# Designing a minibinder against a Zixibacteria GIY-YIG domain protein

The target is a GIY-YIG domain-containing protein from unclassified candidate division Zixibacteria.

Target sequence: MPIHYPKHDFIDFYISTVPDKAGVYALWDETEIIFYGWTRDSIRGELYNHKHGRHGSCTRAAVYFNYQPTLFPDYKYRELIREFESEHNRPPRCHES

Starting binder sequence: NEFIKEQVQKVIAKLKEFYNSISPEEQKNFVADTKKIVADAEKKLAAAKTPEEREAVAKEFLPDGDFDLSKLEGVDLEEMAKSFIEELKKNFLQ

Folding the sequences together gives this model.
Amino acid sequence: MPIHYPKHDFIDFYISTVPDKAGVYALWDETEIIFYGWTRDSIRGELYNHKHGRHGSCTRAAVYFNYQPTLFPDYKYRELIREFESEHNRPPRCHES
Amino acid sequence: NEFIKEQVQKVIAKLKEFYNSISPEEQKNFVADTKKIVADAEKKLAAAKTPEEREAVAKEFLPDGDFDLSKLEGVDLEEMAKSFIEELKKNFLQ
């Protein structure tokens, strides 16, 4: 698992426990990661934006999330995307549109 | 310390490769982020009063995924964090 932090149900209750910090996060359907995101501002804030449809319907439909606070979220994000693409020969599906 | 220098340089090399692969606007943001990290690290390390506090702060600035902390047992983490911060300044903030 590229982000080793535990997965949680993608609901407002669990999002509210996420730190207001810079980092990376993954959104999941039942079986796989569908989106990687990063933020310099707030992991919690970006997760709320996805949950409430502000980044479109693909990620709004996520079932789980996990996250990792990181010092260099743009660097870590590039690493996560590269690893996913190497394993699957495509980006996560919500990045394709 | 030669081991510390080697570990820090490995991470710095990865960050330089990343930095050189991104757009000029993204590079500007990376530098701004790095300035904030360095300022925060220097402030927190200066404020830490006990060896336990200094080690906790040091771990905050030696991220687990980039440094294999399980292989750093017995290493002076404060020295390593300071070395990493100095290399960030040297390579990205000059």
């Amino acid at each position: 698992m590229p982000i080793h932090y535990p997965k949680h149900d993608f609901i407002d209750f669990y999002i509210s426990t996420v730190p207001d910090k810079a980092g990376v996060y993954a959104l999941w359907d039942e079986t796989e990661i569908i989106f990687y995101g990063w933020t310099r501002d707030s992991i919690r804030g970006e997760l709320y934006n996805h949950k409430h449809g502000r980044h479109g319907s693909c990620t709004r439909a996520a079932v789980y999330f996990n996250y990792q606070p990181t010092l260099f979220p743009d660097y870590k994000y590039r690493e996560l995307i590269r690893e996913f693409e190497s394993e699957h020969n495509r980006p996560p599906r919500c990045h394709e549109s | 310390n030669e081991f510390i220098k080697e570990q820090v340089q490995k991470v710095i090399a990865k960050l330089k490769e990343f930095y050189n692969s991104i757009s000029p606007e993204e590079q500007k943001n990376f530098v701004a982020d790095t300035k904030k990290i360095v300022a925060d690290a220097e402030k927190k390390l200066a404020a830490a009063k006990t060896p336990e506090e200094r080690e906790a702060v040091a771990k905050e600035f030696l991220p687990d995924g980039d440094f294999d902390l399980s292989k750093l047992e017995g290493v002076d983490l404060e020295e390593m964090a300071k070395s990493f911060i100095e290399e960030l300044k040297k390579n990205f903030l000059q």

All structures here are computer models, and every effect on binding is an estimate that no experiment has tested.

## The hydrophobic patch around target F72

In round 1, F30→Y in the binder produces looser predicted binding than the starting design, our first parent sequence. F30, on helix 2, rests against target F72. The tyrosine variant cannot be placed reliably on the target, so we can only infer that the added hydroxyl is awkward in this greasy contact.

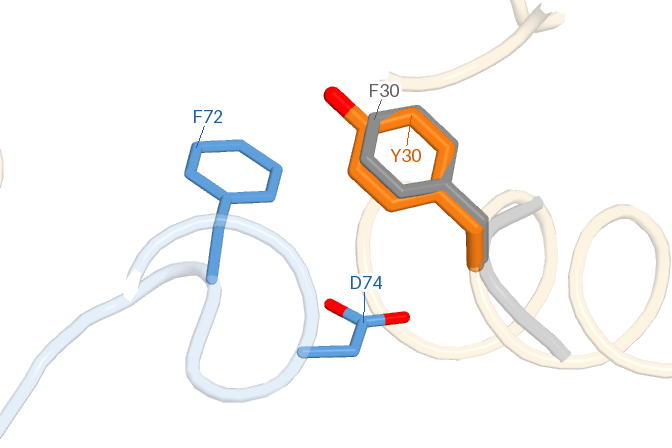
F30→Y near target F72 and D74, with the variant laid onto the earlier pose; the old side chain is gray, the new one orange and target residues blue. Each close-up shows one of several predicted models, with close polar atoms joined by dashes; the text follows the consensus of the predictions, so the two can differ.

In round 2, the binder carrying L88→R shows a predicted loss of affinity against the parent sequence. L88 reaches the same target ring, F72, from helix 4. Again no dependable complex emerges, plausibly because a charged group is costly to bury against a phenylalanine.

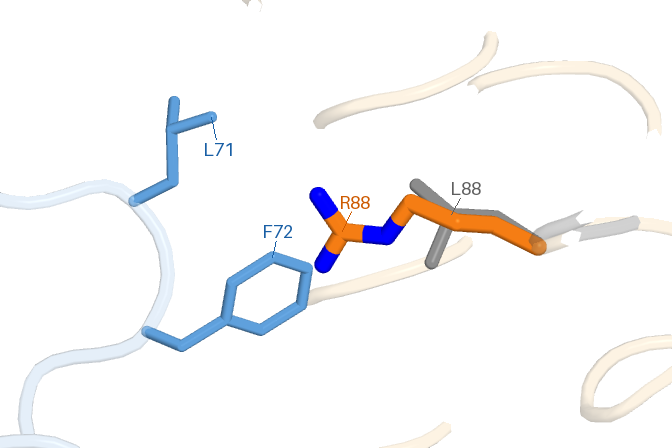
L88→R near target L71 and F72, with the variant laid onto the earlier pose.

Round 3 combines K5→Y and I37→A, which together decrease the binder's modeled affinity. K5, on helix 1, has no consistent contact with the target, while I37, on helix 2, touches target L71 and F72. The variant's placement is uncertain, and neither substitution can be blamed individually.

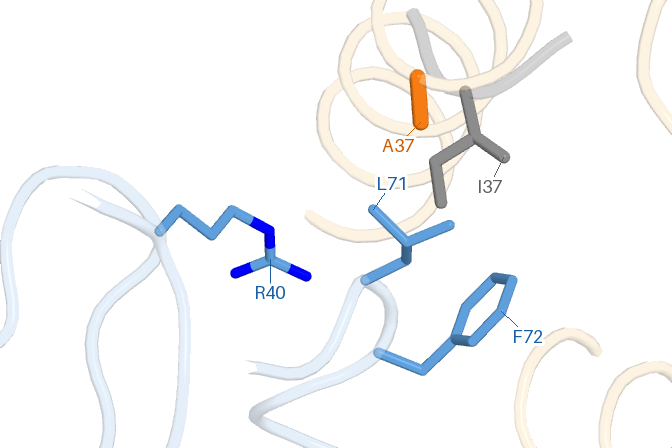
I37→A with target R40, L71 and F72.

In round 4, L15→E with L88→R gives looser predicted binding than the parent sequence. Binder L15, on helix 1, lies against target F72 and Y75, so the pair puts charges where two leucines met aromatic rings. The model finds no convincing arrangement. L88→R already scores as a loss alone, which leaves the glutamate's share unknown.

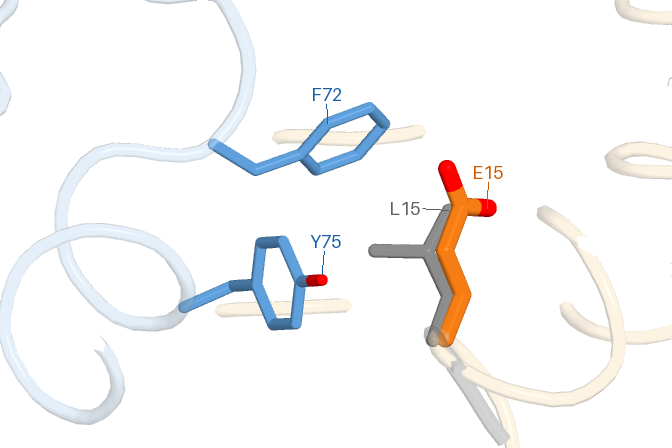
L15→E near target F72 and Y75, with the variant laid onto the earlier pose.

## The end of binder helix 3 and the neighboring patch

In round 5, the binder carrying P63→E shows a large gain in predicted affinity. The proline, on helix 3, touched target L71; the glutamate instead hydrogen-bonds to target Y5. The binder also shifts on the target, and its D64 now forms a salt bridge with target K21, leans on target L71 and makes a main-chain to main-chain hydrogen bond with that leucine.

Removing a proline frees the local backbone, so the gain probably reflects this repositioning as well as the glutamate's own bond. P63→E is carried forward into the parent sequence.

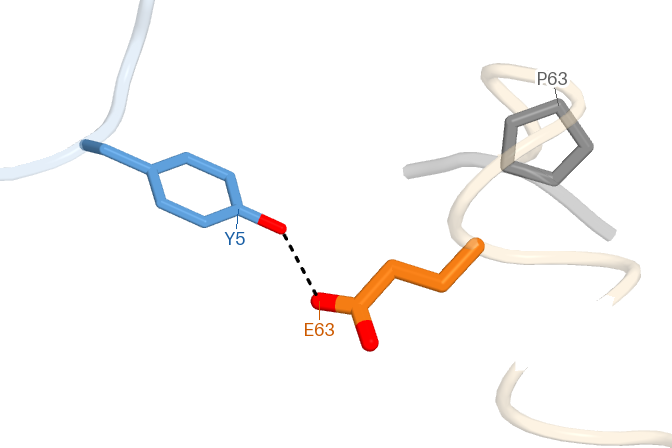
P63→E with target Y5, the old binder laid onto the new pose.

Round 6 pairs L15→K with D64→H, and the binder's computed affinity decreases sharply. Lysine brings a charge to the contact with target F72 and Y75. Histidine removes the acid that pairs with target K21, at a position that also touches target P69 and L71. Either could be harmful, and with no trustworthy model of the complex we cannot separate them.

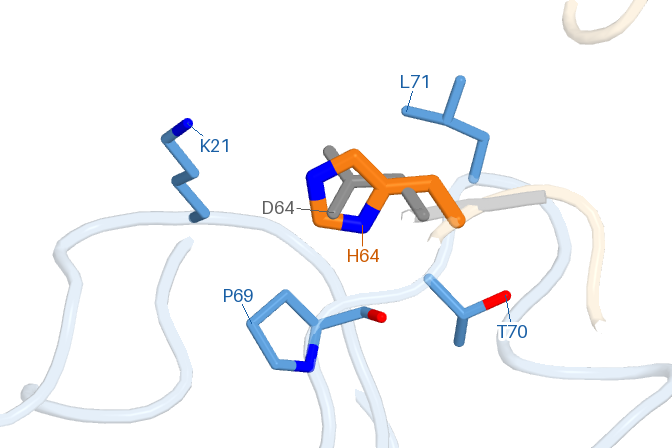
D64→H with target K21, P69, T70 and L71.

In round 7, D64→I alone produces looser predicted binding than the parent sequence. Isoleucine keeps the contacts with target P69 and L71, including the main-chain hydrogen bond, but cannot form the salt bridge to target K21. Elsewhere, binder D33 loses its packing against target R40, and binder D66 its hydrogen bond to target Q68. I infer that the charge at 64 matters more than extra hydrophobic surface.

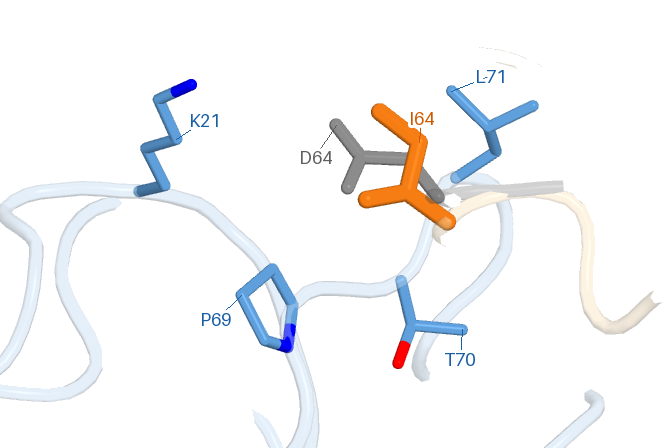
D64→I with target K21, P69, T70 and L71.

In round 8, the binder carrying L15→M shows a large predicted loss of affinity. Methionine is normally a mild replacement for leucine, yet this variant has no well-defined position on the target, so there are no new contacts to explain the drop. Since the glutamate and lysine variants also fare poorly, albeit with other changes, leucine's branched shape may matter against target F72 and Y75 as well as its hydrophobicity.

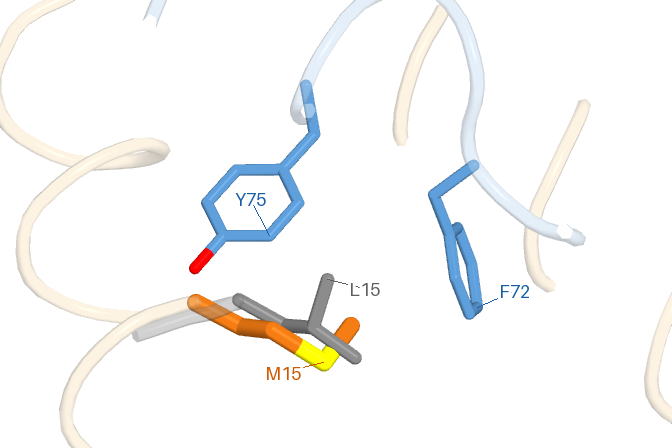
L15→M with target F72 and Y75.

## Target L71 and the loop after binder helix 3

In round 9, F61→M leaves the binder's predicted affinity essentially unaltered. F61, on helix 3, covers target L71, and methionine keeps that contact. An aromatic ring appears unnecessary here if a long nonpolar chain can reach the leucine. The parent sequence retains F61.

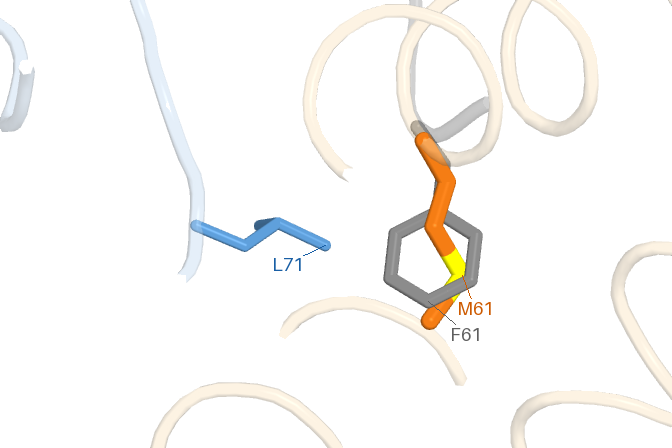
F61→M with target L71.

In round 10, F61→W with D66→P produces looser modeled binding than the parent sequence. Tryptophan still meets target L71. D66, in the binder's loop, hydrogen-bonded to target Q68 and formed a salt bridge with target K76, despite lying near the like-charged target E79. Proline trades these for nonpolar contact with target F72 and Y75.

Binder F84 gains contact with target F72, but the links from binder E60 to target K21 and binder E63 to target Y5 disappear. The added packing seems not to repay the lost polar bonds, though either substitution could be responsible.

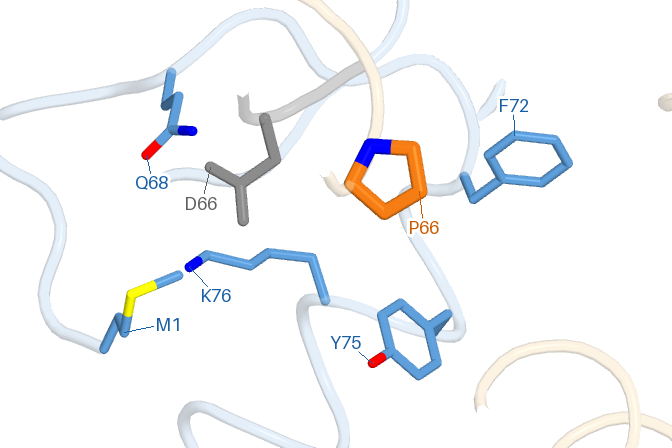
D66→P with target M1, Q68, F72, Y75 and K76.

In round 11, the binder carrying D66→Y shows a steep loss of predicted affinity. The tyrosine looks well accommodated: it lies against target T70, F72, Y75 and K76, and hydrogen-bonds to T70 and the main chain of F72. However, the aspartate's bonds to target Q68 and K76 are gone, and binder K14 comes off target Y75. Both replacements at 66 remove the acid beside target K76, which may be the common cost, although the contacts hardly explain a drop this large.

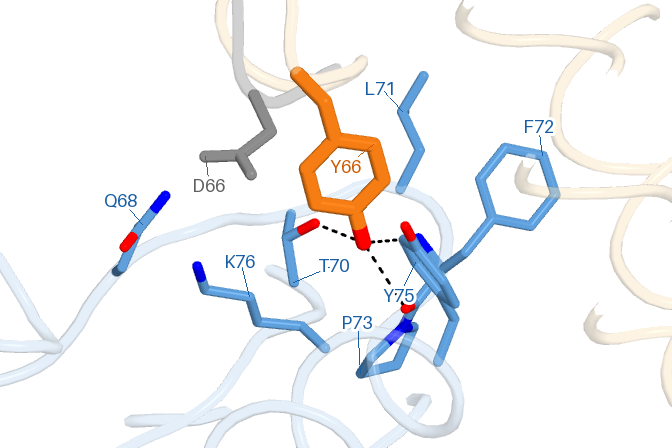
D66→Y with target Q68, T70, L71, F72, P73, Y75 and K76.

## The helical face over target L71, F72 and Y75

In round 12, F30→L decreases the binder's predicted affinity. Leucine still touches target F72, but the binder moves, losing the packing of its K14 against target Y75 and its D33 against target R40. With tyrosine also disfavored, the position seems to need both the size and the wholly nonpolar ring of phenylalanine.

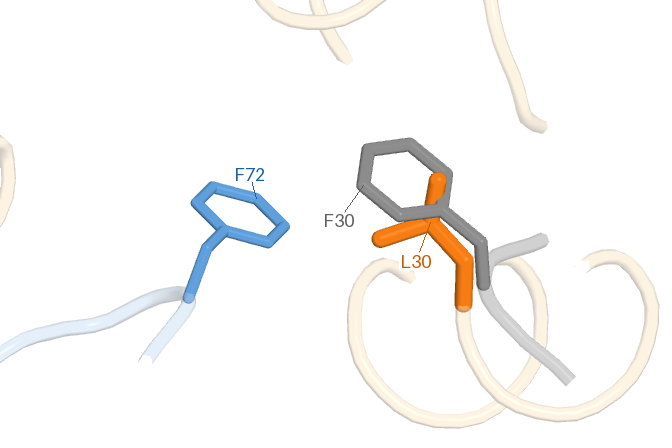
F30→L with target F72.

In round 13, K14→R gives predicted binding about equivalent to that of the parent sequence. The lysine, on helix 1, lies along target Y75, whereas arginine only grazes it. At target R78, a hydrogen bond from binder S21 is lost and a salt bridge from binder E26 appears. These changes may roughly cancel, and K14 stays.

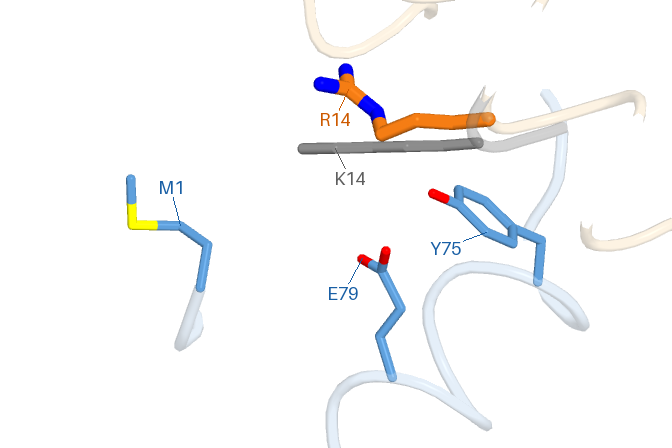
K14→R with target M1, Y75 and E79.

In round 14, the binder carrying I37→W and F61→L shows a large loss of computed affinity. Both original residues contact target L71, and I37 also reaches target F72. The variant yields no credible docking arrangement. Tryptophan may crowd the patch, or leucine may fall short of it, but the pair does not tell us which.

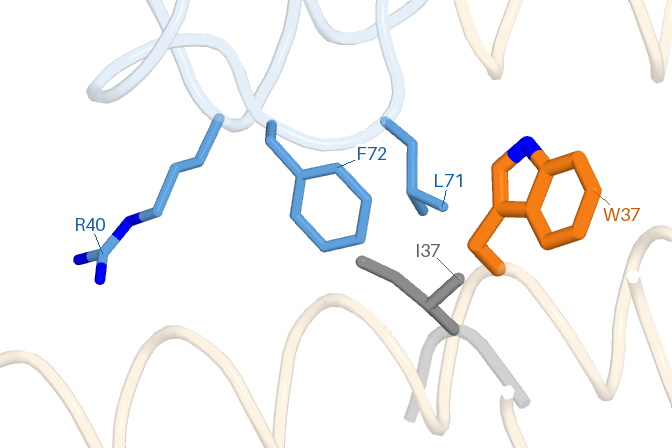
I37→W with target R40, L71 and F72.

In round 15, F61→T greatly decreases the binder's predicted affinity, and the model cannot settle on a placement. Threonine is short and partly polar, so it probably leaves target L71 poorly covered and may disturb the binder's own packing. Set beside the tolerated methionine, this suggests that position 61 needs nonpolar reach.

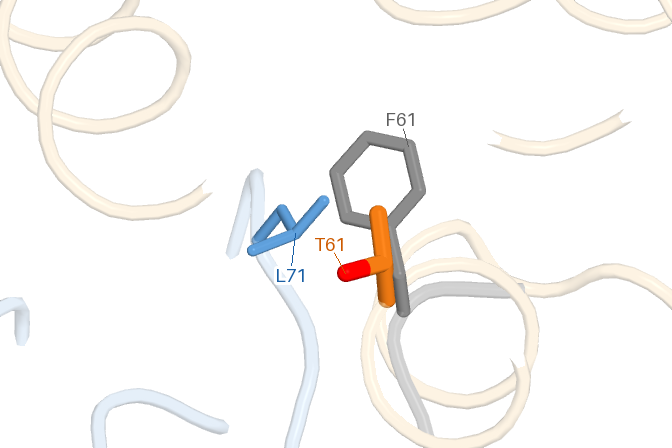
F61→T with target L71.

## Target K21, R40 and the adjoining packing

In round 16, D64→E produces tighter predicted binding than the parent sequence. Glutamate makes the same contacts as aspartate: the salt bridge to target K21, packing against target P69 and L71, and the main-chain bond to L71. The contacts therefore do not explain the gain, though the extra methylene might let the acid reach the lysine with less strain. D64→E joins P63→E in the parent sequence.

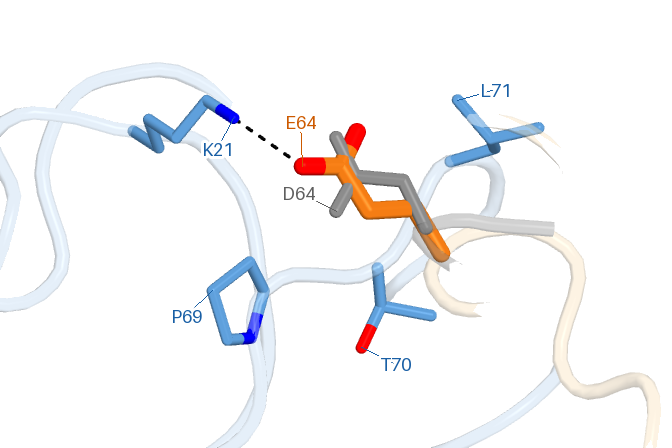
D64→E with target K21, P69, T70 and L71.

In round 17, the binder carrying F18→I and D33→L shows a predicted loss of affinity. F18, on helix 1, spans target D74, Y75 and R78, while isoleucine reaches only Y75. On helix 2, leucine touches target R40 but gives up the aspartate's salt bridge to it. Binder L15 also loses target Y75, and binder S21 its hydrogen bond to target R78. Reduced coverage and the missing charge pair are both plausible causes.

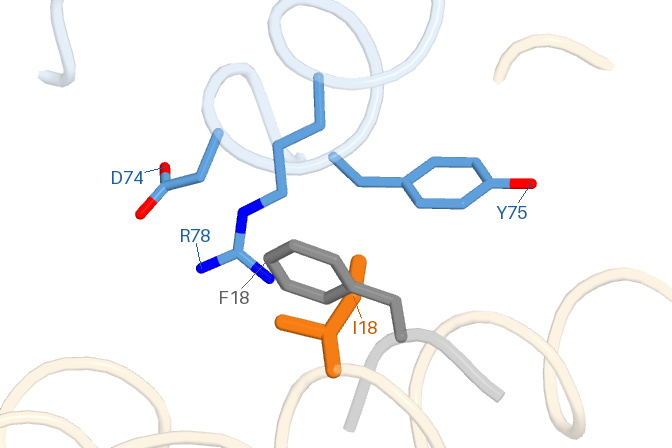
F18→I with target D74, Y75 and R78.

In round 18, I37→A together with F84→Y increases the binder's predicted affinity. Alanine keeps the contact with target L71 but no longer reaches target F72. Position 84, on helix 4, only brushes those two residues as either phenylalanine or tyrosine. The new contacts arise elsewhere: binder N29 meets target R40, binder D33 meets target F72, and binder E64 gains a hydrogen bond with target T70 that involves the backbone.

A smaller residue at 37 might let helix 2 settle closer. But I37→A was also part of the unfavorable round 3, with a different partner and parent sequence, so neither substitution can take sole credit. Both are carried forward.

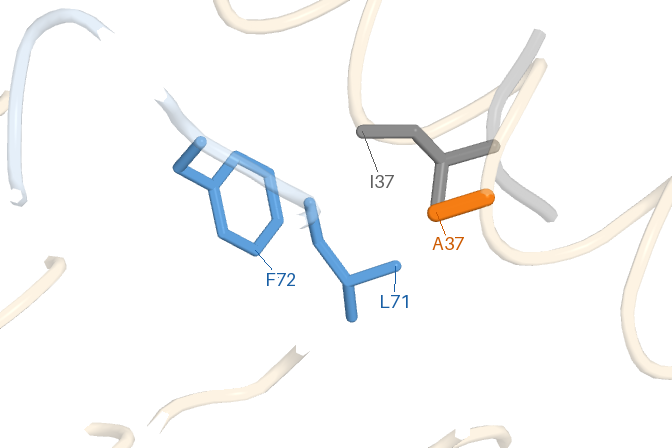
I37→A with target L71 and F72.

## The complete interface

The best design overall comes from round 18 and carries I37→A, P63→E, D64→E and F84→Y. It is predicted to bind far better than the starting design, and its interface is modeled with confidence.

Final binder sequence: NEFIKEQVQKVIAKLKEFYNSISPEEQKNFVADTKKAVADAEKKLAAAKTPEEREAVAKEFLEEGDFDLSKLEGVDLEEMAKSYIEELKKNFLQ

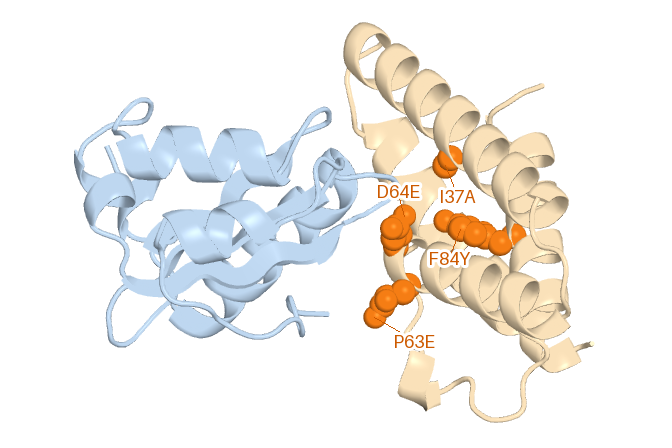
The whole final complex, with the target pale blue, the binder pale orange and side chains that differ from the start as orange spheres.

The predictions favor a closely fitted nonpolar center over target L71, F72 and Y75. Binder L15, F30 and L88 surround target F72, and F18 extends the cover across target D74, Y75 and R78, with K14 and S21 alongside. Position 61 needs a long hydrophobic side chain against target L71, with phenylalanine and methionine about equal. Alanine at 37 is favored in combination with tyrosine at 84.

Around that center, the models favor acidic binder residues: E63 hydrogen-bonding to target Y5, E60 and E64 pairing with target K21, D66 with target K76, and D33 with target R40. Position 64 also ties the binder's main chain to target L71, and glutamate is preferred there to aspartate.

They disfavor proline at 63, charged or polar groups at the central positions 30, 61 and 88, and trading the acids at 64 or 66 for hydrophobic contact. Even conservative replacements of L15 and F30 are predicted to weaken binding, so those residues are best kept.